The target is a putative NADPH-dependent FMN reductase from Brochothrix thermosphacta, or possibly one domain of it.

Target sequence: MTTITLIAGGYSEASRLTALIQKADAYCHPRHINFQVVQVHQLNAEALITADFKHPDIVAAHLLVEQSAAVIVVTPTFKASYSGILKTFLDLLPSRILKGKPVLPLALGGSKGHLLMLKYALEPILSELGAEFIAHGTYITDDQVTKDFNNNYHINEEATSRIESSLTSLLNQVSQQQTILVN

The starting binder, a helical protein of 65 residues: SEEEERLRRDKEYVDGIIGFLEDLRARHANDPNMPEKDLRLLAAAEAVVMSADFQERVRQLEAAQ

Predicted complex (target, then binder):
Amino acid sequence: MTTITLIAGGYSEASRLTALIQKADAYCHPRHINFQVVQVHQLNAEALITADFKHPDIVAAHLLVEQSAAVIVVTPTFKASYSGILKTFLDLLPSRILKGKPVLPLALGGSKGHLLMLKYALEPILSELGAEFIAHGTYITDDQVTKDFNNNYHINEEATSRIESSLTSLLNQVSQQQTILVN
Amino acid sequence: SEEEERLRRDKEYVDGIIGFLEDLRARHANDPNMPEKDLRLLAAAEAVVMSADFQERVRQLEAAQ
């Protein structure tokens, strides 16, 4: 069964970033993908800050990434870039862990003026970690995400279309690579 | 050097995975009611250690010594 790991760089599940995670989960679930989430803020904070590679939280998260056929990276936009806690986790990953794994970067921010942070801040890190296929990243703004009376998140139609197009591109690449390996 | 630091980090990663697997195997041998979540982690760790990618990492670390 295909496994996809989403690395979530938010500081809380009570944020609009959760809408992106839920969208990816809902897209993968009917496609019989084993969808797993690494919530970086839930990992041991001292281990992240002190680079304790042997901490069980860190090792378990590394296993999820290593076994995955593809990786989704989701971040809020802080200071025109990805989040600091995301970087603490990415810094602990071994050389070339993303080699052979399609990657999809997704970001949420307050201003479209920062949309280039995916290409010029986050993607270089993903390439350094060995990513060779990076699906077109999607940047959405806070005003495209609303929270209803039942505390459910809703992403507007324009943003949903772009996110789903990027997820389709990611999953098509995964399927293509799995066909080659079988043959 | 930068290369020495990278090799040390990669070695710590490899040693961490192997140690985690050994701990899970020991738990499984001694606990017939191991939680399903931990059984999935055990299966994941066994698959990763046996993978070509992980074994190539081990070979690269050995060659660098």

The site centres on a target helix bearing Pro56, Val59, His62, Leu63 and Glu66, flanked by loops carrying Phe53 and Pro94. Every structure here is computed, and every gain, loss or lack of change is an estimate rather than a measurement. Each round mutates the working design, the best binder so far, and is compared with it.

## Round 1

Problem: Binder Phe20 rests on target Pro56, Val59 and Leu63, while binder Leu41 grazes target Ala60 and Leu63. What do F20Y and L41I do?

Solution: The pair is expected to reduce affinity and is dropped. No reliable pose emerges, so neither the added hydroxyl nor isoleucine's branching can be singled out.

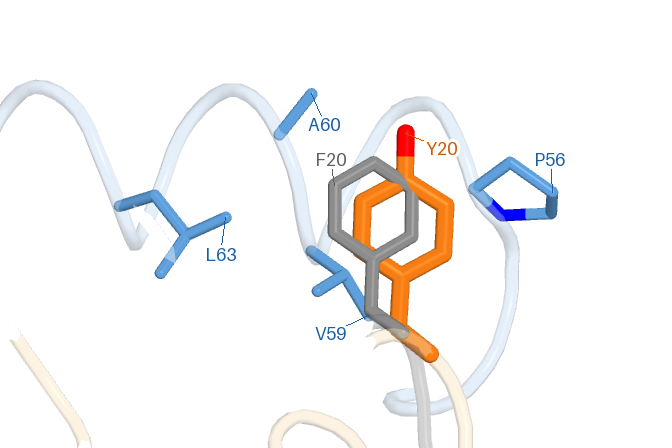
F20Y near target Pro56, Val59, Ala60 and Leu63, with the old side chain gray, the new one orange and the target blue. Dashes in these pictures mark polar contacts in a single prediction; only those that persist from model to model count as bonds in the text.

## Round 2

Problem: Binder Tyr13 touches target His62 and Pro94 and hydrogen-bonds to Glu66. How does Y13H fare alongside F20R, which replaces the ring on target Pro56, Val59 and Leu63?

Solution: Expected affinity falls, and the starting design stays. The placement is uncertain, but a charged arginine plausibly suits that nonpolar patch poorly.

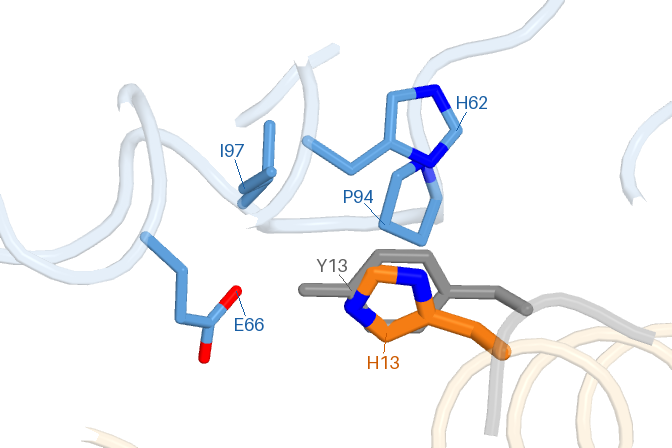
Y13H near target His62, Glu66, Pro94 and Ile97.

## Round 3

Problem: Binder Gly16 skims target Lys54 and Val59, and binder Ala44 skims target Leu63 and Gln67. What follows from G16Y with A44N?

Solution: These mutations are expected to reduce affinity greatly and are discarded. No dependable pose is found; either larger side chain might hold the surfaces apart.

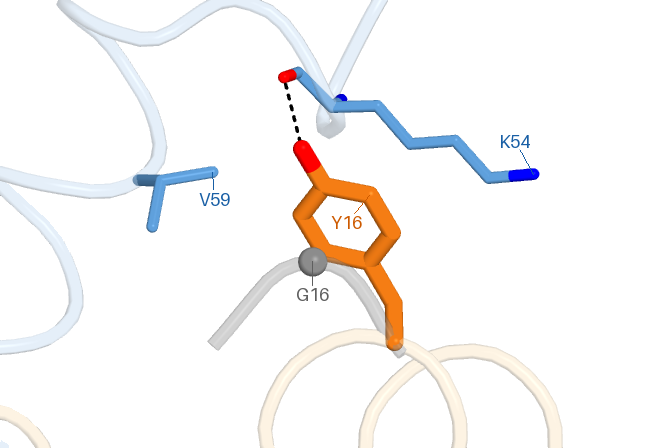
G16Y near target Lys54 and Val59.

## Round 4

Problem: Binder Ile17 leans on target Leu63, and Phe20 on target Pro56, Val59 and Leu63. What about I17H with F20Y?

Solution: This combination is expected to enhance affinity and becomes the working design. His17 meets target Val59, and Tyr20 extends its coverage to target Ala60, perhaps giving a closer fit. Binder Arg6 and Asp10 leave target Ser95, while binder Glu12 engages target Phe53 and Lys54. Tyrosine is evidently acceptable at 20, so round 1 may reflect its companion mutations.

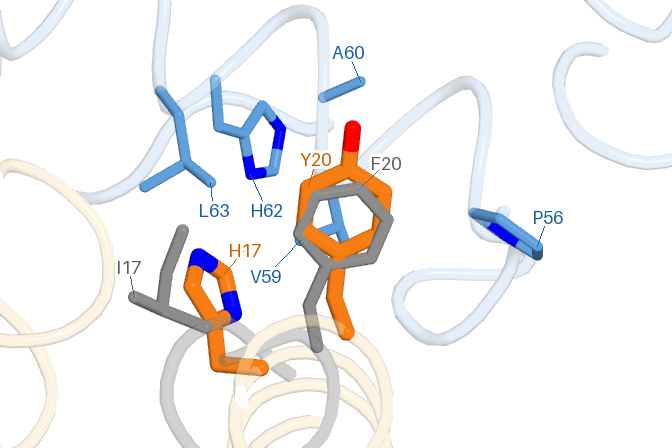
F20Y and I17H near target Pro56, Val59, Ala60, His62 and Leu63.

## Round 5

Problem: Binder Arg9 lies against target Phe53, and Gly16 brushes target Lys54 and Val59. What happens with R9Q and G16S?

Solution: A large drop in affinity is expected, so neither is kept. Gln9 retains Phe53 and Ser16 presses on Lys54, but the pose shifts and binder Glu12 loses that loop. Even serine may crowd position 16.

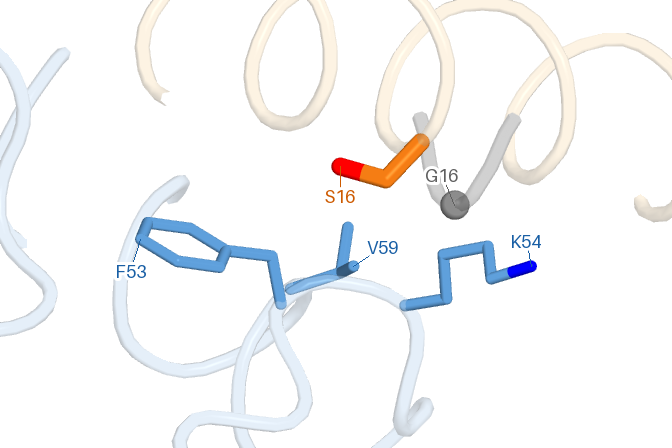
G16S near target Phe53, Lys54 and Val59.

## Round 6

Problem: R9F alone offers target Phe53 a ring in place of the arginine touching it. How does affinity respond?

Solution: The mutation is expected to reduce affinity and is set aside. Phe9 still meets Phe53, but binder Glu12 lets go of the loop. A rigid ring may fit here less easily than a flexible chain.

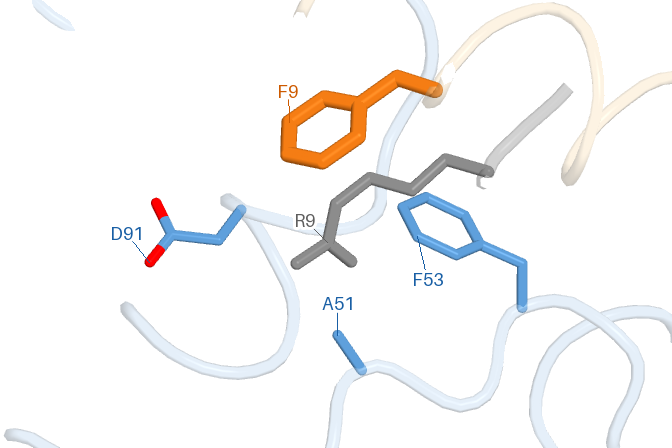
R9F near target Ala51, Phe53 and Asp91.

## Round 7

Problem: Binder Glu12 touches target Phe53 and Lys54, hydrogen-bonds to the Phe53 backbone and sits near the like-charged Asp52. Binder Ala44 now rests on target Leu63. What do E12D and A44S change?

Solution: Affinity is expected to stay about the same, as does the working design. Asp12 loses Phe53 and remains near Asp52, while Ser44 hydrogen-bonds to the Leu63 backbone. The effects may be small or may cancel.

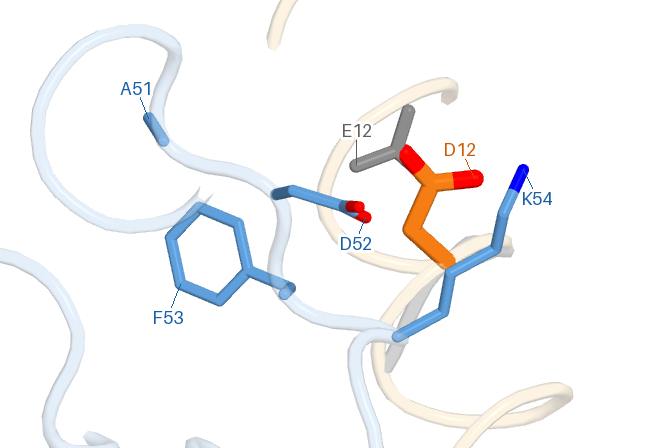
E12D near target Ala51, Asp52, Phe53 and Lys54.

## Round 8

Problem: Binder Gly16 just reaches target Lys54 and Val59, and His17 contacts Val59. Where do G16T and H17M lead?

Solution: They are expected to reduce affinity sharply and are rejected. Thr16 meets Lys54 and Met17 spans target Val59 and Leu63, yet binder Glu12 disengages. Added packing is no guarantee, and bulk at 16 is again a suspect.

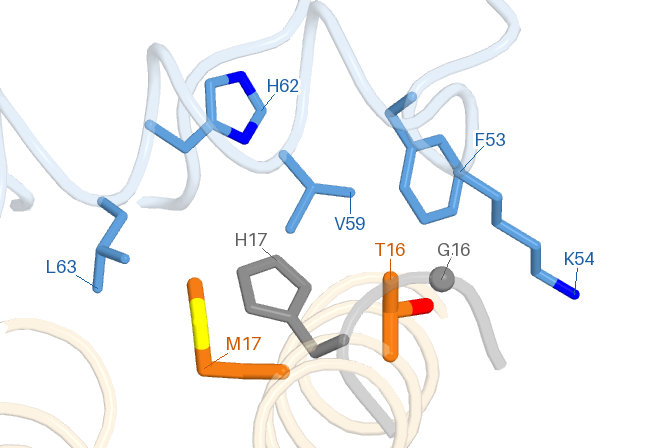
H17M and G16T near target Phe53, Lys54, Val59, His62 and Leu63.

## Round 9

Problem: Binder Ala45 sits against target Leu63, and Gly16 close to target Lys54 and Val59. What is the effect of G16Q with A45V?

Solution: Expect much lower affinity; the working design stands. No convincing pose remains, possibly because both mutations add volume where the helices approach closely.

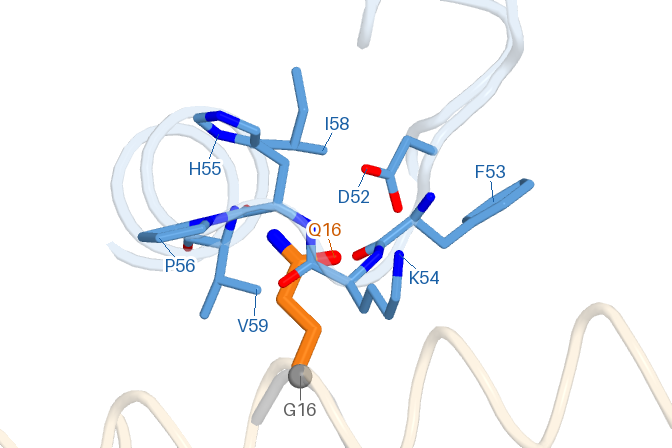
G16Q, laid onto the earlier pose, near target Asp52, Phe53, Lys54, His55, Pro56, Ile58 and Val59.

## Round 10

Problem: Binder Arg40 hydrogen-bonds to target Asn34, while Gly16 skims target Lys54 and Val59. How do G16K and R40K fare?

Solution: The pair is expected to reduce affinity substantially and is abandoned. The binder docks differently, with neither lysine holding a stable contact. Crowding at 16 or losing arginine's hydrogen-bonding group could be responsible.

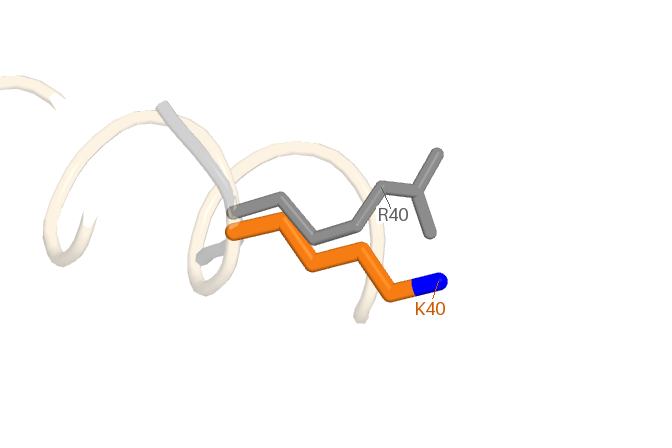
R40K, with the old binder laid onto the new pose and no target residue close enough to draw.

## Round 11

Problem: Binder Tyr20 covers target Pro56, Val59, Ala60 and Leu63, whereas binder Lys37 has no lasting partner. What comes of Y20E and K37R?

Solution: Weaker binding is expected, and both are dropped. In a different pose, neither new residue engages the target consistently. As with arginine in round 2, charge at 20 probably mismatches the nonpolar patch.

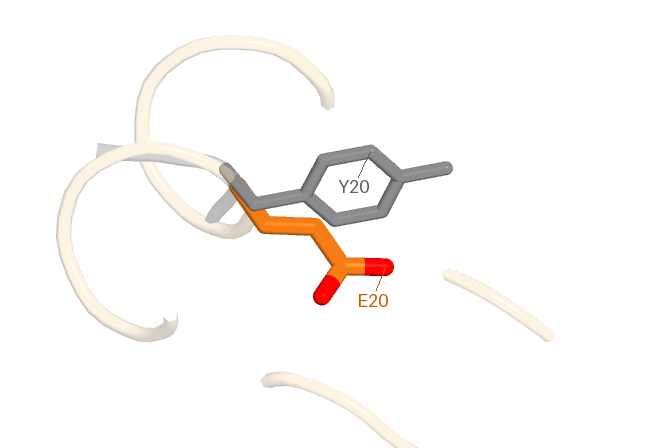
Y20E, with the old binder laid onto the new pose and no target residue close enough to draw.

## Round 12

Problem: Binder Arg40 bonds to target Asn34, and Ala44 touches target Leu63. What do R40K and A44L do together?

Solution: They are expected to reduce affinity markedly and are not retained. Leu44 reaches target Leu63, Leu64 and Gln67, but Lys40 finds no regular partner and the pose shifts. Either mutation could be the cause.

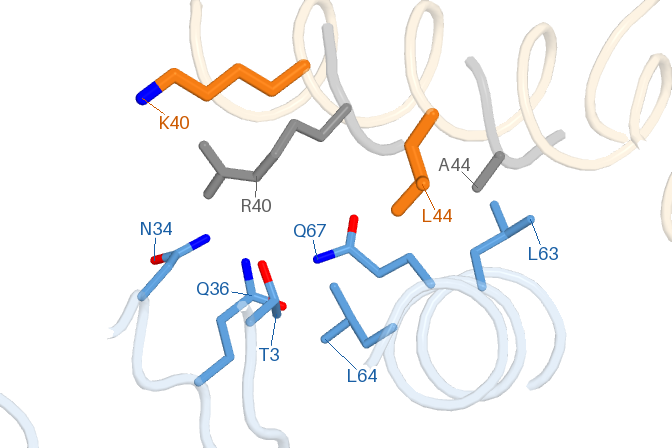
A44L and R40K near target Thr3, Asn34, Gln36, Leu63, Leu64 and Gln67.

## Round 13

Problem: R40A alone trims the binder arginine that hydrogen-bonds to target Asn34. What results?

Solution: Expected affinity falls steeply, so Arg40 stays. Ala40 makes no persistent contact, binder Glu12 leaves its loop, and binder Arg6 and Asp10 return to target Ser95. Arginine may help position the binder, which would also fit both R40K rounds.

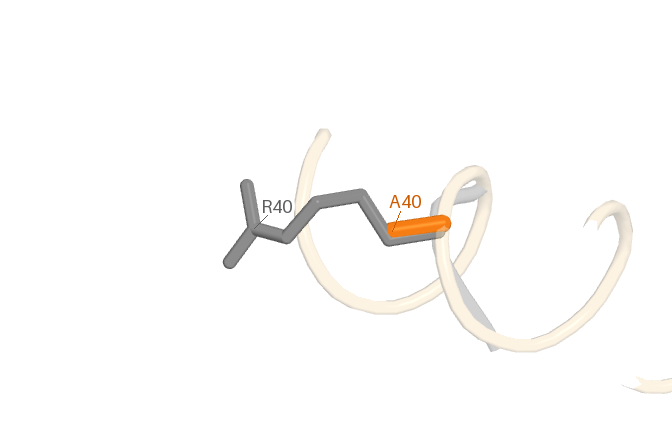
R40A, with the old binder laid onto the new pose and no target residue close enough to draw.

## Round 14

Problem: Binder Tyr13 now rests on target Pro94. What happens when Y13F removes its hydroxyl?

Solution: This mutation is expected to enhance affinity and joins the working design. Phe13 contacts both Pro94 and target His62, suggesting that a plain ring nestles better. Binder Glu12 loosens its hold on the loop and Arg40 loses its bond to target Asn34, so those particular contacts appear dispensable.

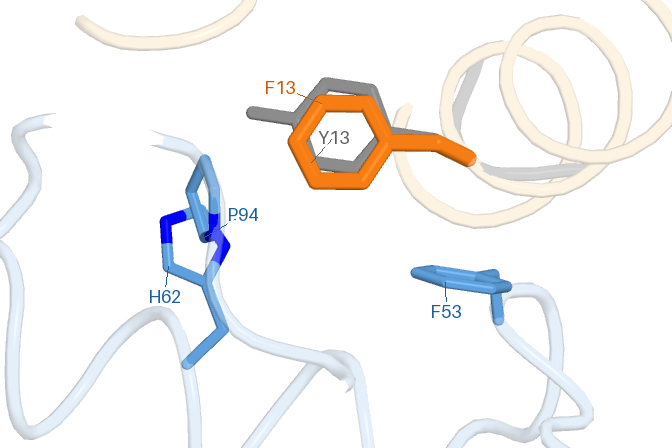
Y13F near target Phe53, His62 and Pro94.

## Round 15

Problem: Binder His17 now touches target Val59 and His62, hydrogen-bonding to the latter. Tyr20 covers target Pro56, Val59, Ala60 and Leu63. How do H17I and Y20L compare?

Solution: A severe loss of affinity is expected, and both rings stay. The binder adopts another pose, where neither replacement keeps a contact. Nonpolar character alone seems insufficient; ring shape or the hydrogen bond may matter.

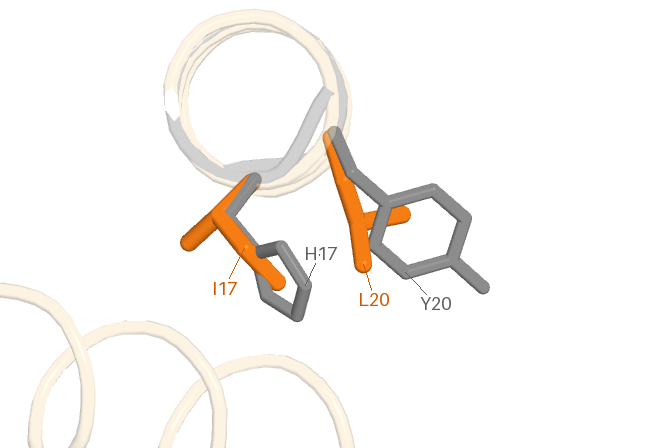
Y20L and H17I, with the old binder laid onto the new pose and no target residue close enough to draw.

## Round 16

Problem: Binder Ala45 abuts target Leu63. What does A45I do on its own?

Solution: It is expected to reduce affinity greatly and is discarded. No trustworthy pose is obtained. Together with A45V in round 9, this suggests too little room for a branched side chain.

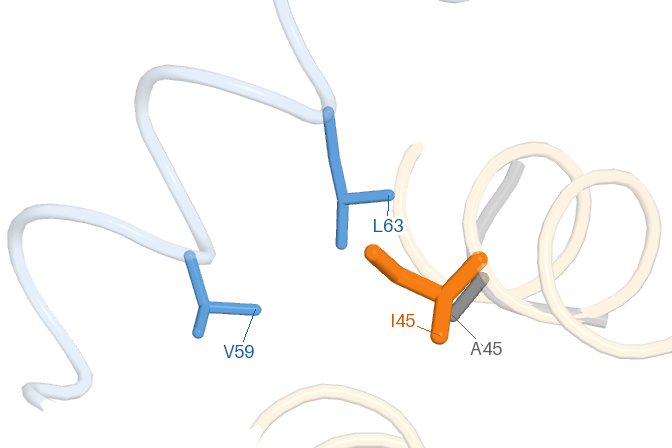
A45I, laid onto the earlier pose, near target Val59 and Leu63.

## Round 17

Problem: Binder Arg9 touches target Phe53, and Glu12 lies near target Asp52. What follows from R9M with E12Q?

Solution: The pair is expected to enhance affinity and is carried forward. Met9 keeps Phe53, while Gln12 settles against Phe53 and target Lys54. Relief of repulsion from Asp52 and methionine's pliable, nonpolar chain may each contribute.

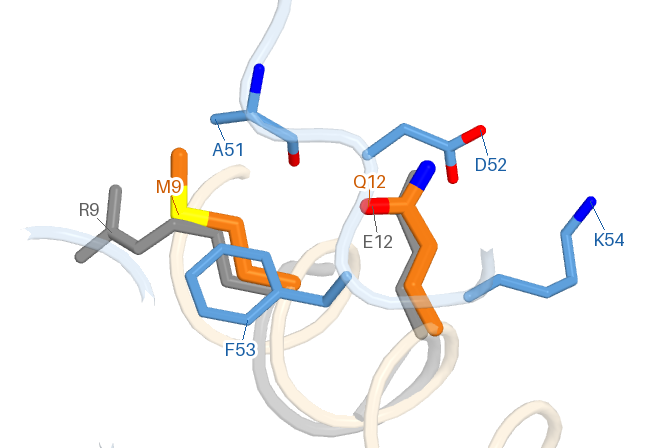
E12Q and R9M near target Ala51, Asp52, Phe53 and Lys54.

## Round 18

Problem: Binder Phe13 now contacts target Phe53, His62 and Pro94. What does F13A do?

Solution: Affinity is expected to fall dramatically, and Phe13 is retained. The variant has no reliable pose, probably because a methyl group cannot bridge those target rings.

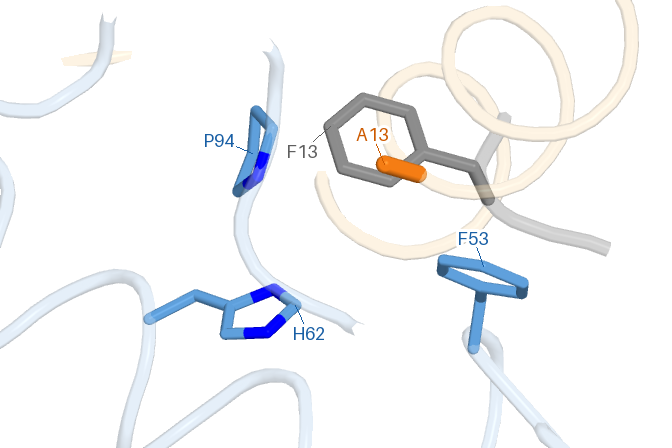
F13A near target Phe53, His62 and Pro94.

## What the predictions favor

The best design comes from round 17 and carries R9M, E12Q, Y13F, I17H and F20Y. Its interface is confidently modelled, and its expected affinity is far above that of the start.

Final sequence: SEEEERLRMDKQFVDGHIGYLEDLRARHANDPNMPEKDLRLLAAAEAVVMSADFQERVRQLEAAQ

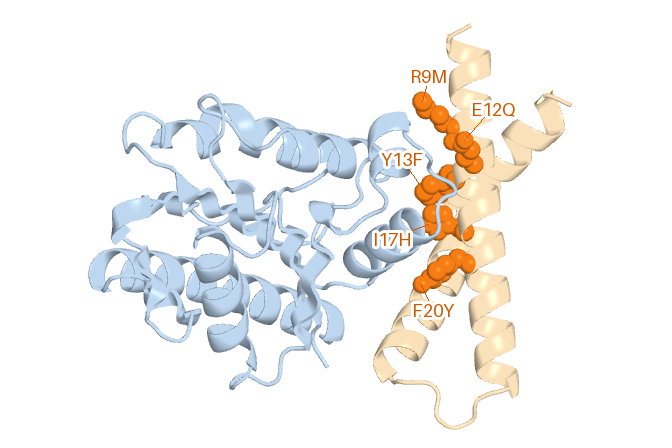
The final complex, with the target pale blue, the binder pale orange and side chains that differ from the start as orange spheres.

On the binder's first helix, the predictions favor a row of rings: Phe13 among target Phe53, His62 and Pro94, His17 hydrogen-bonding to target His62, and Tyr20 over target Pro56, Val59, Ala60 and Leu63. Flexible, uncharged side chains at binder positions 9 and 12 suit the target's Phe53 loop.

On the second helix, binder Leu41, Ala44, Ala45 and Val48 gather around target Leu63, with small residues favored at 44 and 45. Arginine is preferred at binder position 40, where it finally hydrogen-bonds to target Gln36 and, through its backbone, to Gln67.

The predictions argue against shrinking binder Phe13, replacing Arg40, adding branched bulk at 45 or putting a ring at 9. Charge at 20 and anything larger than glycine at 16 also look best avoided, although those changes always come paired with another mutation.